Tuning a nanobody loop against PhnG

The starting design is a 124-residue nanobody that rests its CDR3 loop against helices and neighbouring loops of PhnG, a subunit of alpha-D-ribose 1-methylphosphonate 5-triphosphate synthase.

Target sequence: MTGTATEDTLSREERASLLARALPEELEPLAEETLARKGDPVVLSGPEVGMVMMQVREPVAAERFYLGEVLVTRTEVELGGHRGWCMRLGDDRQAALAAAILDAAAEAPDGADRASVEALCRRVAEREARAARAEWAEIAPTEVRFEELDS

Starting nanobody: EVQLLESGGGEVQPGGSLRLSCAASGFTLSKYSMSWYRQAPGKQREWVSIITRGGRIQYAESVKGRFTISRDNAKNTLYLQMSSLRAEDTAVYYCARGDGFGAFARFEAFYDYWGQGTLVTVKP

Folding the sequences together gives this model.
Amino acid sequence: MTGTATEDTLSREERASLLARALPEELEPLAEETLARKGDPVVLSGPEVGMVMMQVREPVAAERFYLGEVLVTRTEVELGGHRGWCMRLGDDRQAALAAAILDAAAEAPDGADRASVEALCRRVAEREARAARAEWAEIAPTEVRFEELDS
Amino acid sequence: EVQLLESGGGEVQPGGSLRLSCAASGFTLSKYSMSWYRQAPGKQREWVSIITRGGRIQYAESVKGRFTISRDNAKNTLYLQMSSLRAEDTAVYYCARGDGFGAFARFEAFYDYWGQGTLVTVKP
């Protein structure tokens, strides 16, 4: 099924992104339940911590510049014939592995694991939306300052 | 420097007992999950037992009821008490340090330091 709407609102790319930002206490219990049902994955790479140079593209000139070095953890697994992958900020190797396991589990054709994973992803999205609303409330008094700094 | 030194291996008759020790240095043993693994000649290394940083203990099915893992935090030492030994227990036994939790603590990918191993031989 490609390029058409599905019953859920999350693409695999969206799921993987939300899993990468989920908390360890959200990921690990669900991943443990998944392993109990499906057995252990084959760990294809990692979990390995590395450093990346964070770059941004300047919006007008489209030039790149570096913000600094950040720790990332990446891993890839195979579970039940499906690949799962995670790259997340920080050095939490177990959370990265848990996320990759859930990414793989969500690809299973029966859909039960996908539903559980998507429920977790919706919780992450709701938490981020709540935080964004709170941040906007704090930003509103600084909009004048922001324009002064940019102009 | 992190080091793990196993000792206590040797030859034993079937039904006999041995106690393996793993002295840890360079880190606090109780802050990590600690496992015993073993490798018989010509076979893949297999997990035997774990004590997690939280104190949860698990055993491979093949050794349940016969092996007991423990640790002495004051001596920074991990132990494996082996009893009712069988010919199939003949292997090199390894102590390993890992940083996994819960169901993840048994994944070999989380074990970054390994001892040199100690040989256990159960005579036919």

The binder's Phe104, Phe107 and Phe110 cover a patch around the target's Leu35, Gln94 and Leu97, while its Asp99 pairs with target Arg93. Numbering is sequential along each chain, not an antibody scheme. All structures, and all verdicts on binding, are computed rather than measured. Each mutant is compared with the parent, the best design so far.

Binder Phe104 lies against target Glu28, Glu32, Gln94 and Ala98, and Phe110 against Pro47, Arg93, Gln94 and Leu97. Would F104L with F110Y disrupt binding?

Result: Yes, predicted binding suffers. No reliable pose emerges, and the smaller side chain at 104 cannot be judged apart from the added hydroxyl at 110.

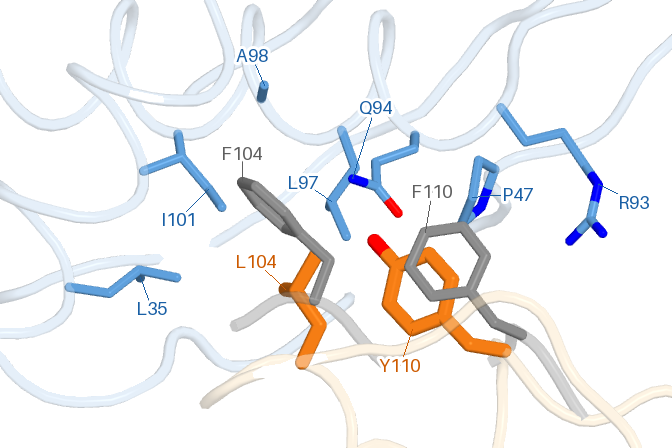
F104L and F110Y laid onto the parent's pose, with old side chains gray, new ones orange and target residues, including Gln94 and Leu97, blue. In every panel, a dashed line is a polar contact in that particular model; a bond that most other predictions lack is treated as absent in the text.

Is F110N, which replaces the ring lying on target Pro47 and Leu97 with a small amide, an improvement over the parent?

Result: No, it is a predicted step backward. The binder cannot be placed with confidence, perhaps because polar asparagine covers these greasy residues poorly.

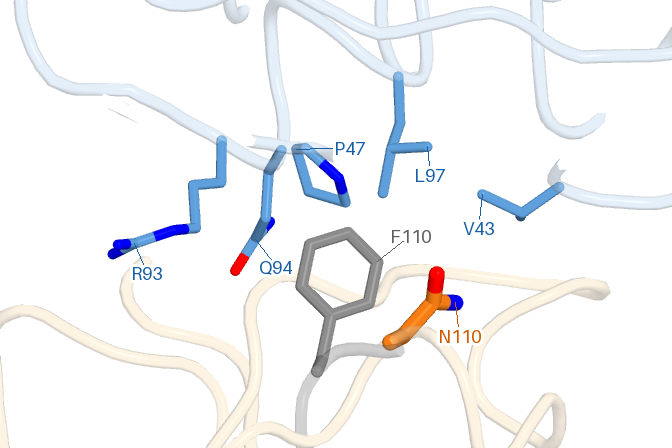
F110N beside target Pro47, Arg93, Gln94 and Leu97.

Binder Ala103 rests on target Glu32. What does A103T do to binding?

Result: Nothing notable; predicted binding holds steady. Threonine touches the same glutamate, and its extra atoms seem to find nothing useful. Alanine stays.

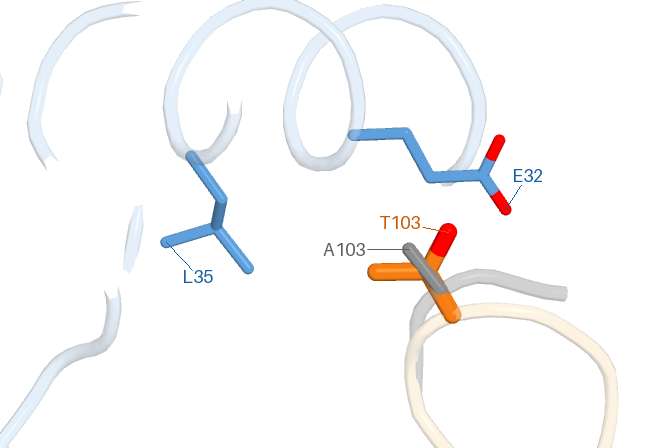
A103T beside target Glu32 and Leu35.

Binder Gly100 grazes target Gln94, which Phe110 contacts along with Pro47, Arg93 and Leu97. Does G100Y with F110E strengthen the binder's hold?

Result: No, predicted binding gets much weaker, with no dependable pose. A charge on a greasy patch could be costly even near Arg93, and tyrosine could crowd the loop, but neither swap is isolated.

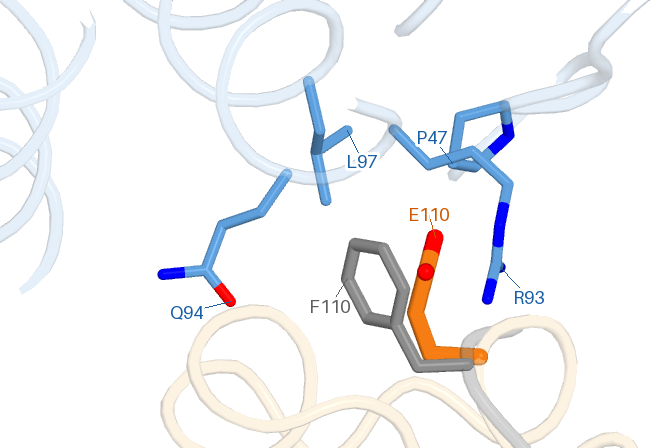
F110E laid onto the parent's pose, near target Pro47, Arg93 and Leu97.

Does F110L, which trades the ring on that same patch for a branched hydrocarbon, raise, lower or preserve binding?

Result: It raises predicted binding, and this mutant becomes the parent. Leu110 still meets target Pro47, Arg93, Gln94 and Leu97, and binder Ala109 now reaches target Val43. A compact hydrophobic side chain probably lets the loop settle better.

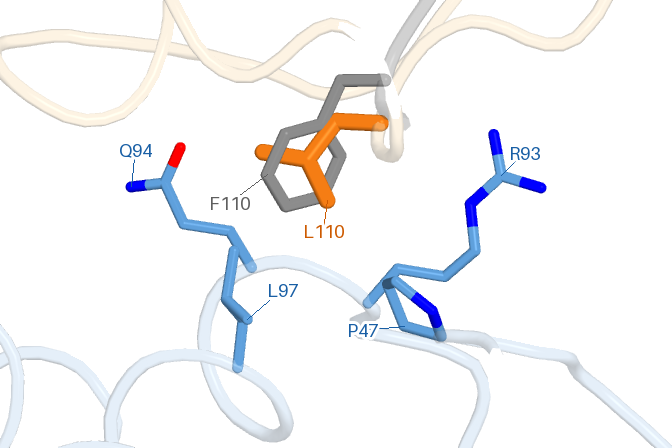
F110L among target Pro47, Arg93, Gln94 and Leu97.

In this parent, binder Arg106 forms a salt bridge with target Asp40. Does R106W compromise binding?

Result: Yes, severely, according to the prediction. The pose becomes uncertain. Tryptophan cannot supply the positive charge, and its bulk may add to the trouble.

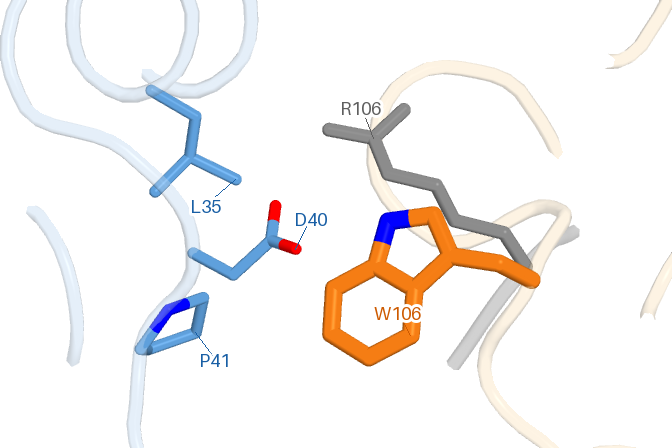
R106W near target Leu35, Asp40 and Pro41.

Binder Leu110 sits among target Pro47, Arg93, Gln94 and Leu97. Would L110W disrupt binding?

Result: Yes, modelled binding is badly disrupted. The pose shifts, leaving Trp110 on target Val43 and Leu97. Binder Phe101 loses its hydrogen bond to target Gln94, and Phe104 leaves target Glu28 and Ala31. New salt bridges from binder Arg53 to target Glu28 and Asp92, and contact between binder Arg56 and target Pro29, do not compensate. The indole seems too large for leucine's place.

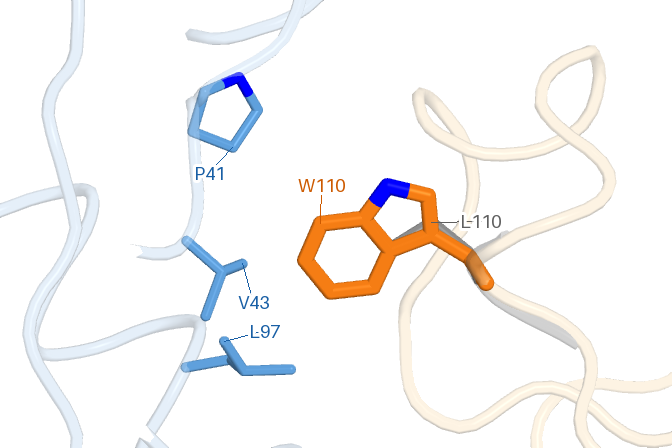
L110W near target Pro41, Val43 and Leu97, with the parent laid onto the new pose.

Binder Phe107 nestles against target Leu35, Asp40, Pro41 and Leu97, while binder Asp112 only brushes target Arg93. Is F107R with D112Q an improvement?

Result: No, it is a large predicted step backward, without a trustworthy pose. Putting a charge between leucines is a plausible cause, though losing the aspartate may contribute.

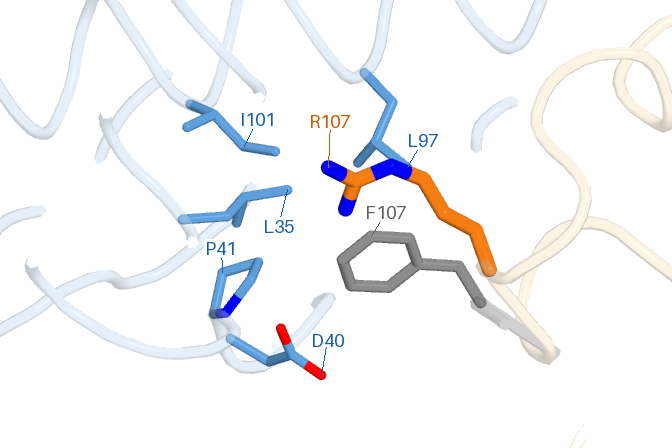
F107R laid onto the parent's pose, near target Leu35, Asp40, Pro41 and Leu97.

Binder Phe104 now spans target Glu28, Ala31, Glu32, Leu35, Gln94 and Ala98. What does F104Q do to binding?

Result: It sharply weakens predicted binding, and no clear pose remains. Despite the polar residues nearby, this site probably offers mostly carbon surface, which suits a ring better than an amide.

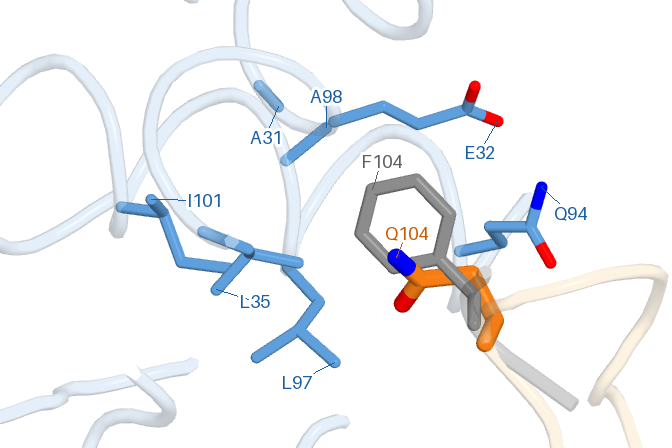
F104Q laid onto the parent's pose, near target Ala31, Leu35, Gln94 and Ala98.

Binder Gly98 has no lasting contact with the target, and Phe101 makes a backbone hydrogen bond to target Gln94. Does G98A with F101M strengthen the hold?

Result: No, computed binding gets weaker. Met101 keeps the backbone bond, Ala98 stays off the target, and binder Ala109 trades target Val43 for Pro47. These contacts do not clearly explain the loss.

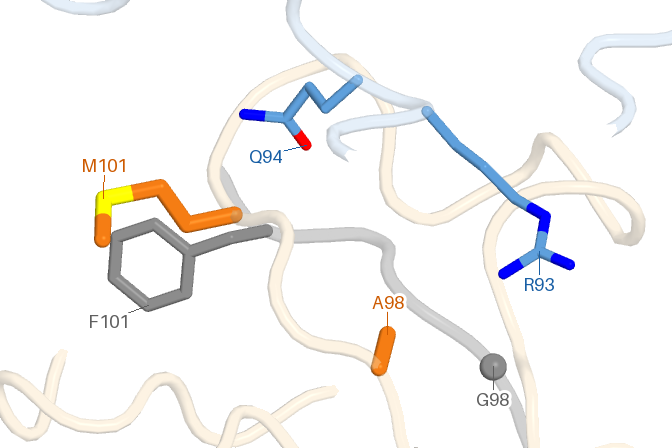
G98A and F101M with target Arg93 and Gln94.

Does F101S, which puts a small polar side chain at that backbone link to target Gln94, raise, lower or preserve binding?

Result: It raises predicted binding, and the swap joins F110L in the parent. Ser101 keeps the backbone bond and adds a side-chain hydrogen bond to Gln94, the likely source of the gain.

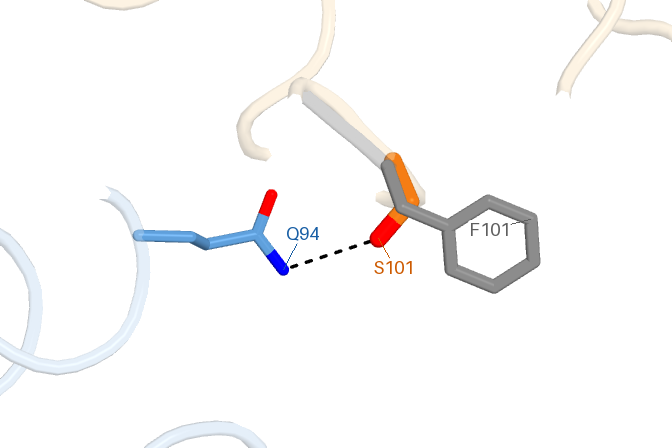
F101S beside target Gln94.

Binder Phe107 still touches target Leu35, Asp40, Pro41 and Leu97. Does F107L compromise binding?

Result: No, it is predicted to match the parent. Leucine keeps Asp40 and Pro41 but falls short of the target's leucines, suggesting that partial hydrophobic cover is enough here. The parent retains phenylalanine.

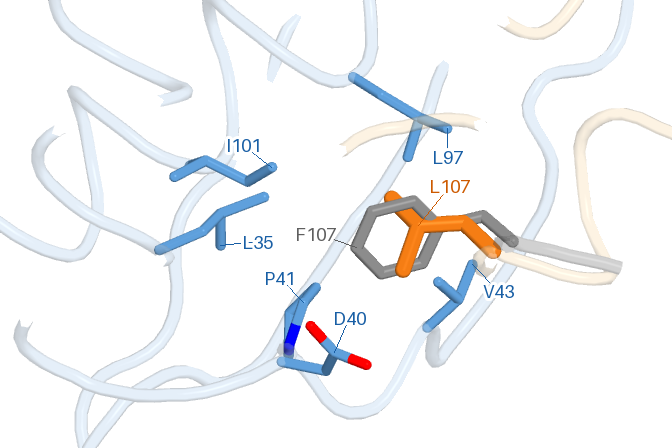
F107L near target Leu35, Asp40, Pro41 and Leu97.

Binder Ala109 leans on target Val43. Would A109R disrupt binding?

Result: No, modelled binding looks undisturbed. Arginine keeps that contact and hydrogen bonds to the backbone of target Val43 and Gly46, while binder Phe104 gains target Leu97. However, the salt bridge this parent makes from Asp112 to target Arg93 disappears. The changes may cancel, and the swap is not kept.

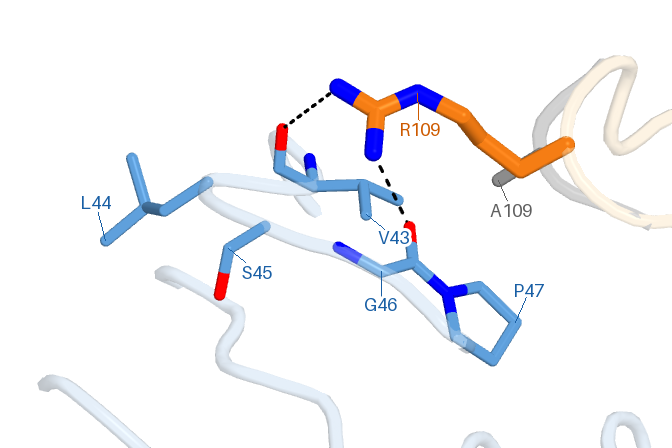
A109R alongside target Val43 through Pro47.

Binder Asp99 forms a salt bridge with target Arg93, and Phe104 contacts target Glu28, Ala31, Glu32, Gln94 and Ala98. Is D99W with F104L an improvement?

Result: No, it is predicted to be on par, so the parent stands. Trp99 lies against Arg93, which loses its bridges to binder positions 99 and 112, and Leu104 reaches only Gln94 and Ala98. Tryptophan's packing may offset those losses, or both swaps may simply be tolerated.

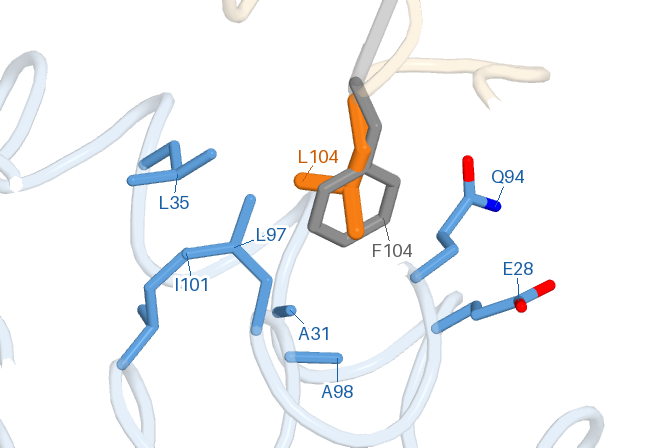
F104L near target Glu28, Ala31, Gln94 and Ala98.

Binder Ser101 hydrogen bonds to target Gln94, and Phe107 fills the space by target Leu35, Asp40, Pro41 and Leu97. What does S101G with F107Y do to binding?

Result: It weakens predicted binding. Tyr107 keeps the ring's contacts and adds a hydrogen bond to Asp40, while Gly101 retains only the backbone bond. Losing serine's hydroxyl or loosening the loop could be responsible, but tyrosine cannot be cleared.

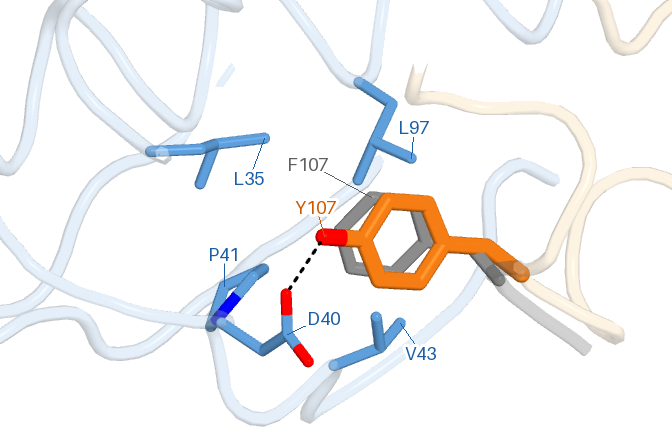
F107Y near target Leu35, Asp40, Pro41 and Leu97.

Does F107W, which enlarges the ring between target Leu35, Asp40, Pro41 and Leu97, strengthen the hold?

Result: No, predicted binding gets far weaker. Tryptophan keeps those neighbours and adds target Val43, so contacts alone do not explain the drop. It may fit only with strain.

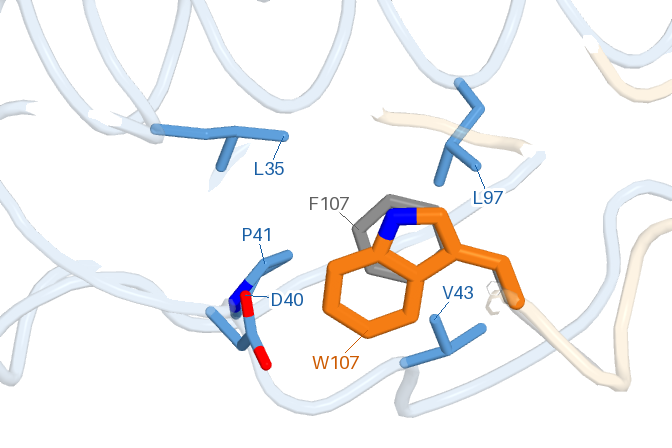
F107W among target Leu35, Asp40, Pro41, Val43 and Leu97.

Binder Arg56, in CDR2, makes no persistent target contact, and Gly100 just skims target Gln94. Does R56N with G100A raise, lower or preserve binding?

Result: It raises predicted binding, and both swaps enter the parent. The contacts offer no explanation, since Asn56 stays off the target and Ala100 still only skims Gln94. Alanine might stiffen the loop, but neither swap can take the credit alone.

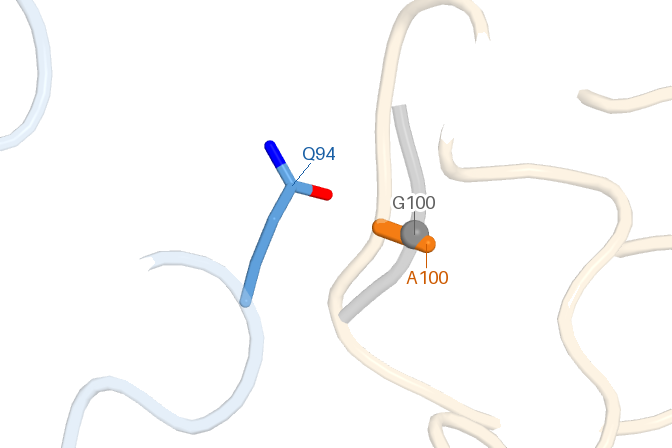
G100A beside target Gln94.

Binder Leu110 now rests on target Arg93, Gln94 and Leu97. Does L110Y compromise binding?

Result: Yes, computed binding falls steeply, and no convincing pose is found. Tyrosine brings both bulk and polarity, each of which appears unwelcome at this position.

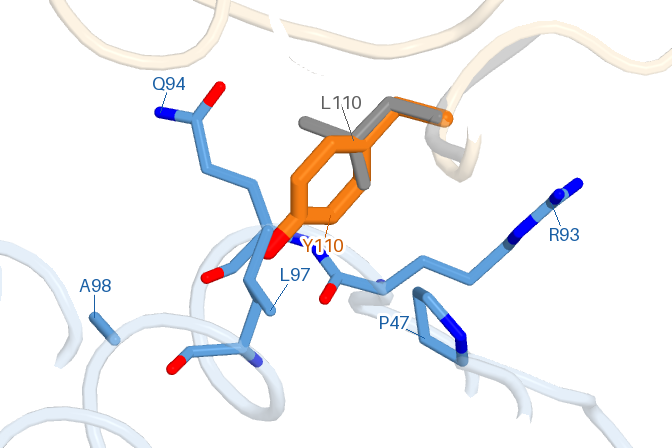
L110Y laid onto the parent's pose, near target Pro47, Arg93, Gln94 and Leu97.

The best design carries R56N, G100A, F101S and F110L. It is predicted to bind far better than the start, with a confidently modelled interface.

Final nanobody: EVQLLESGGGEVQPGGSLRLSCAASGFTLSKYSMSWYRQAPGKQREWVSIITRGGNIQYAESVKGRFTISRDNAKNTLYLQMSSLRAEDTAVYYCARGDASGAFARFEALYDYWGQGTLVTVKP

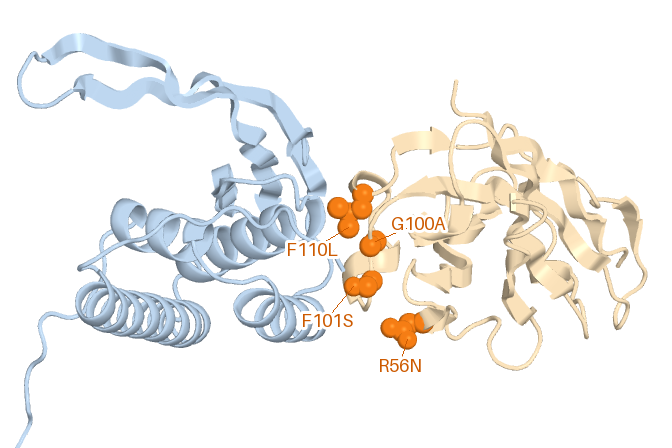
The final complex, with the target pale blue, the binder pale orange and side chains that differ from the start as orange spheres.

Against this face of PhnG, the predictions favor a CDR3 with well-sized hydrophobic side chains at 104, 107 and 110. Phenylalanine suits 104, between target Ala31 and Ala98, with leucine tolerated alongside D99W. Phenylalanine or leucine serves at 107, by target Pro41. Leucine is the best of those tried at 110, against target Arg93, Gln94 and Leu97.

Around that core, they favor serine at 101 to hydrogen bond with target Gln94, and arginine at 106 to pair with target Asp40. Binder Asn56 and Ala100 are supported only as a pair, while 103 and 109 accept threonine and arginine respectively without clear gain.

They argue against tryptophan at 106, 107 or 110, tyrosine at 110, and polar amides at 104 or 110. Charges at 107 and 110 also look unfavorable, though each was tried only with another swap. Here, a side chain's fit appears to matter more than any extra contacts it makes.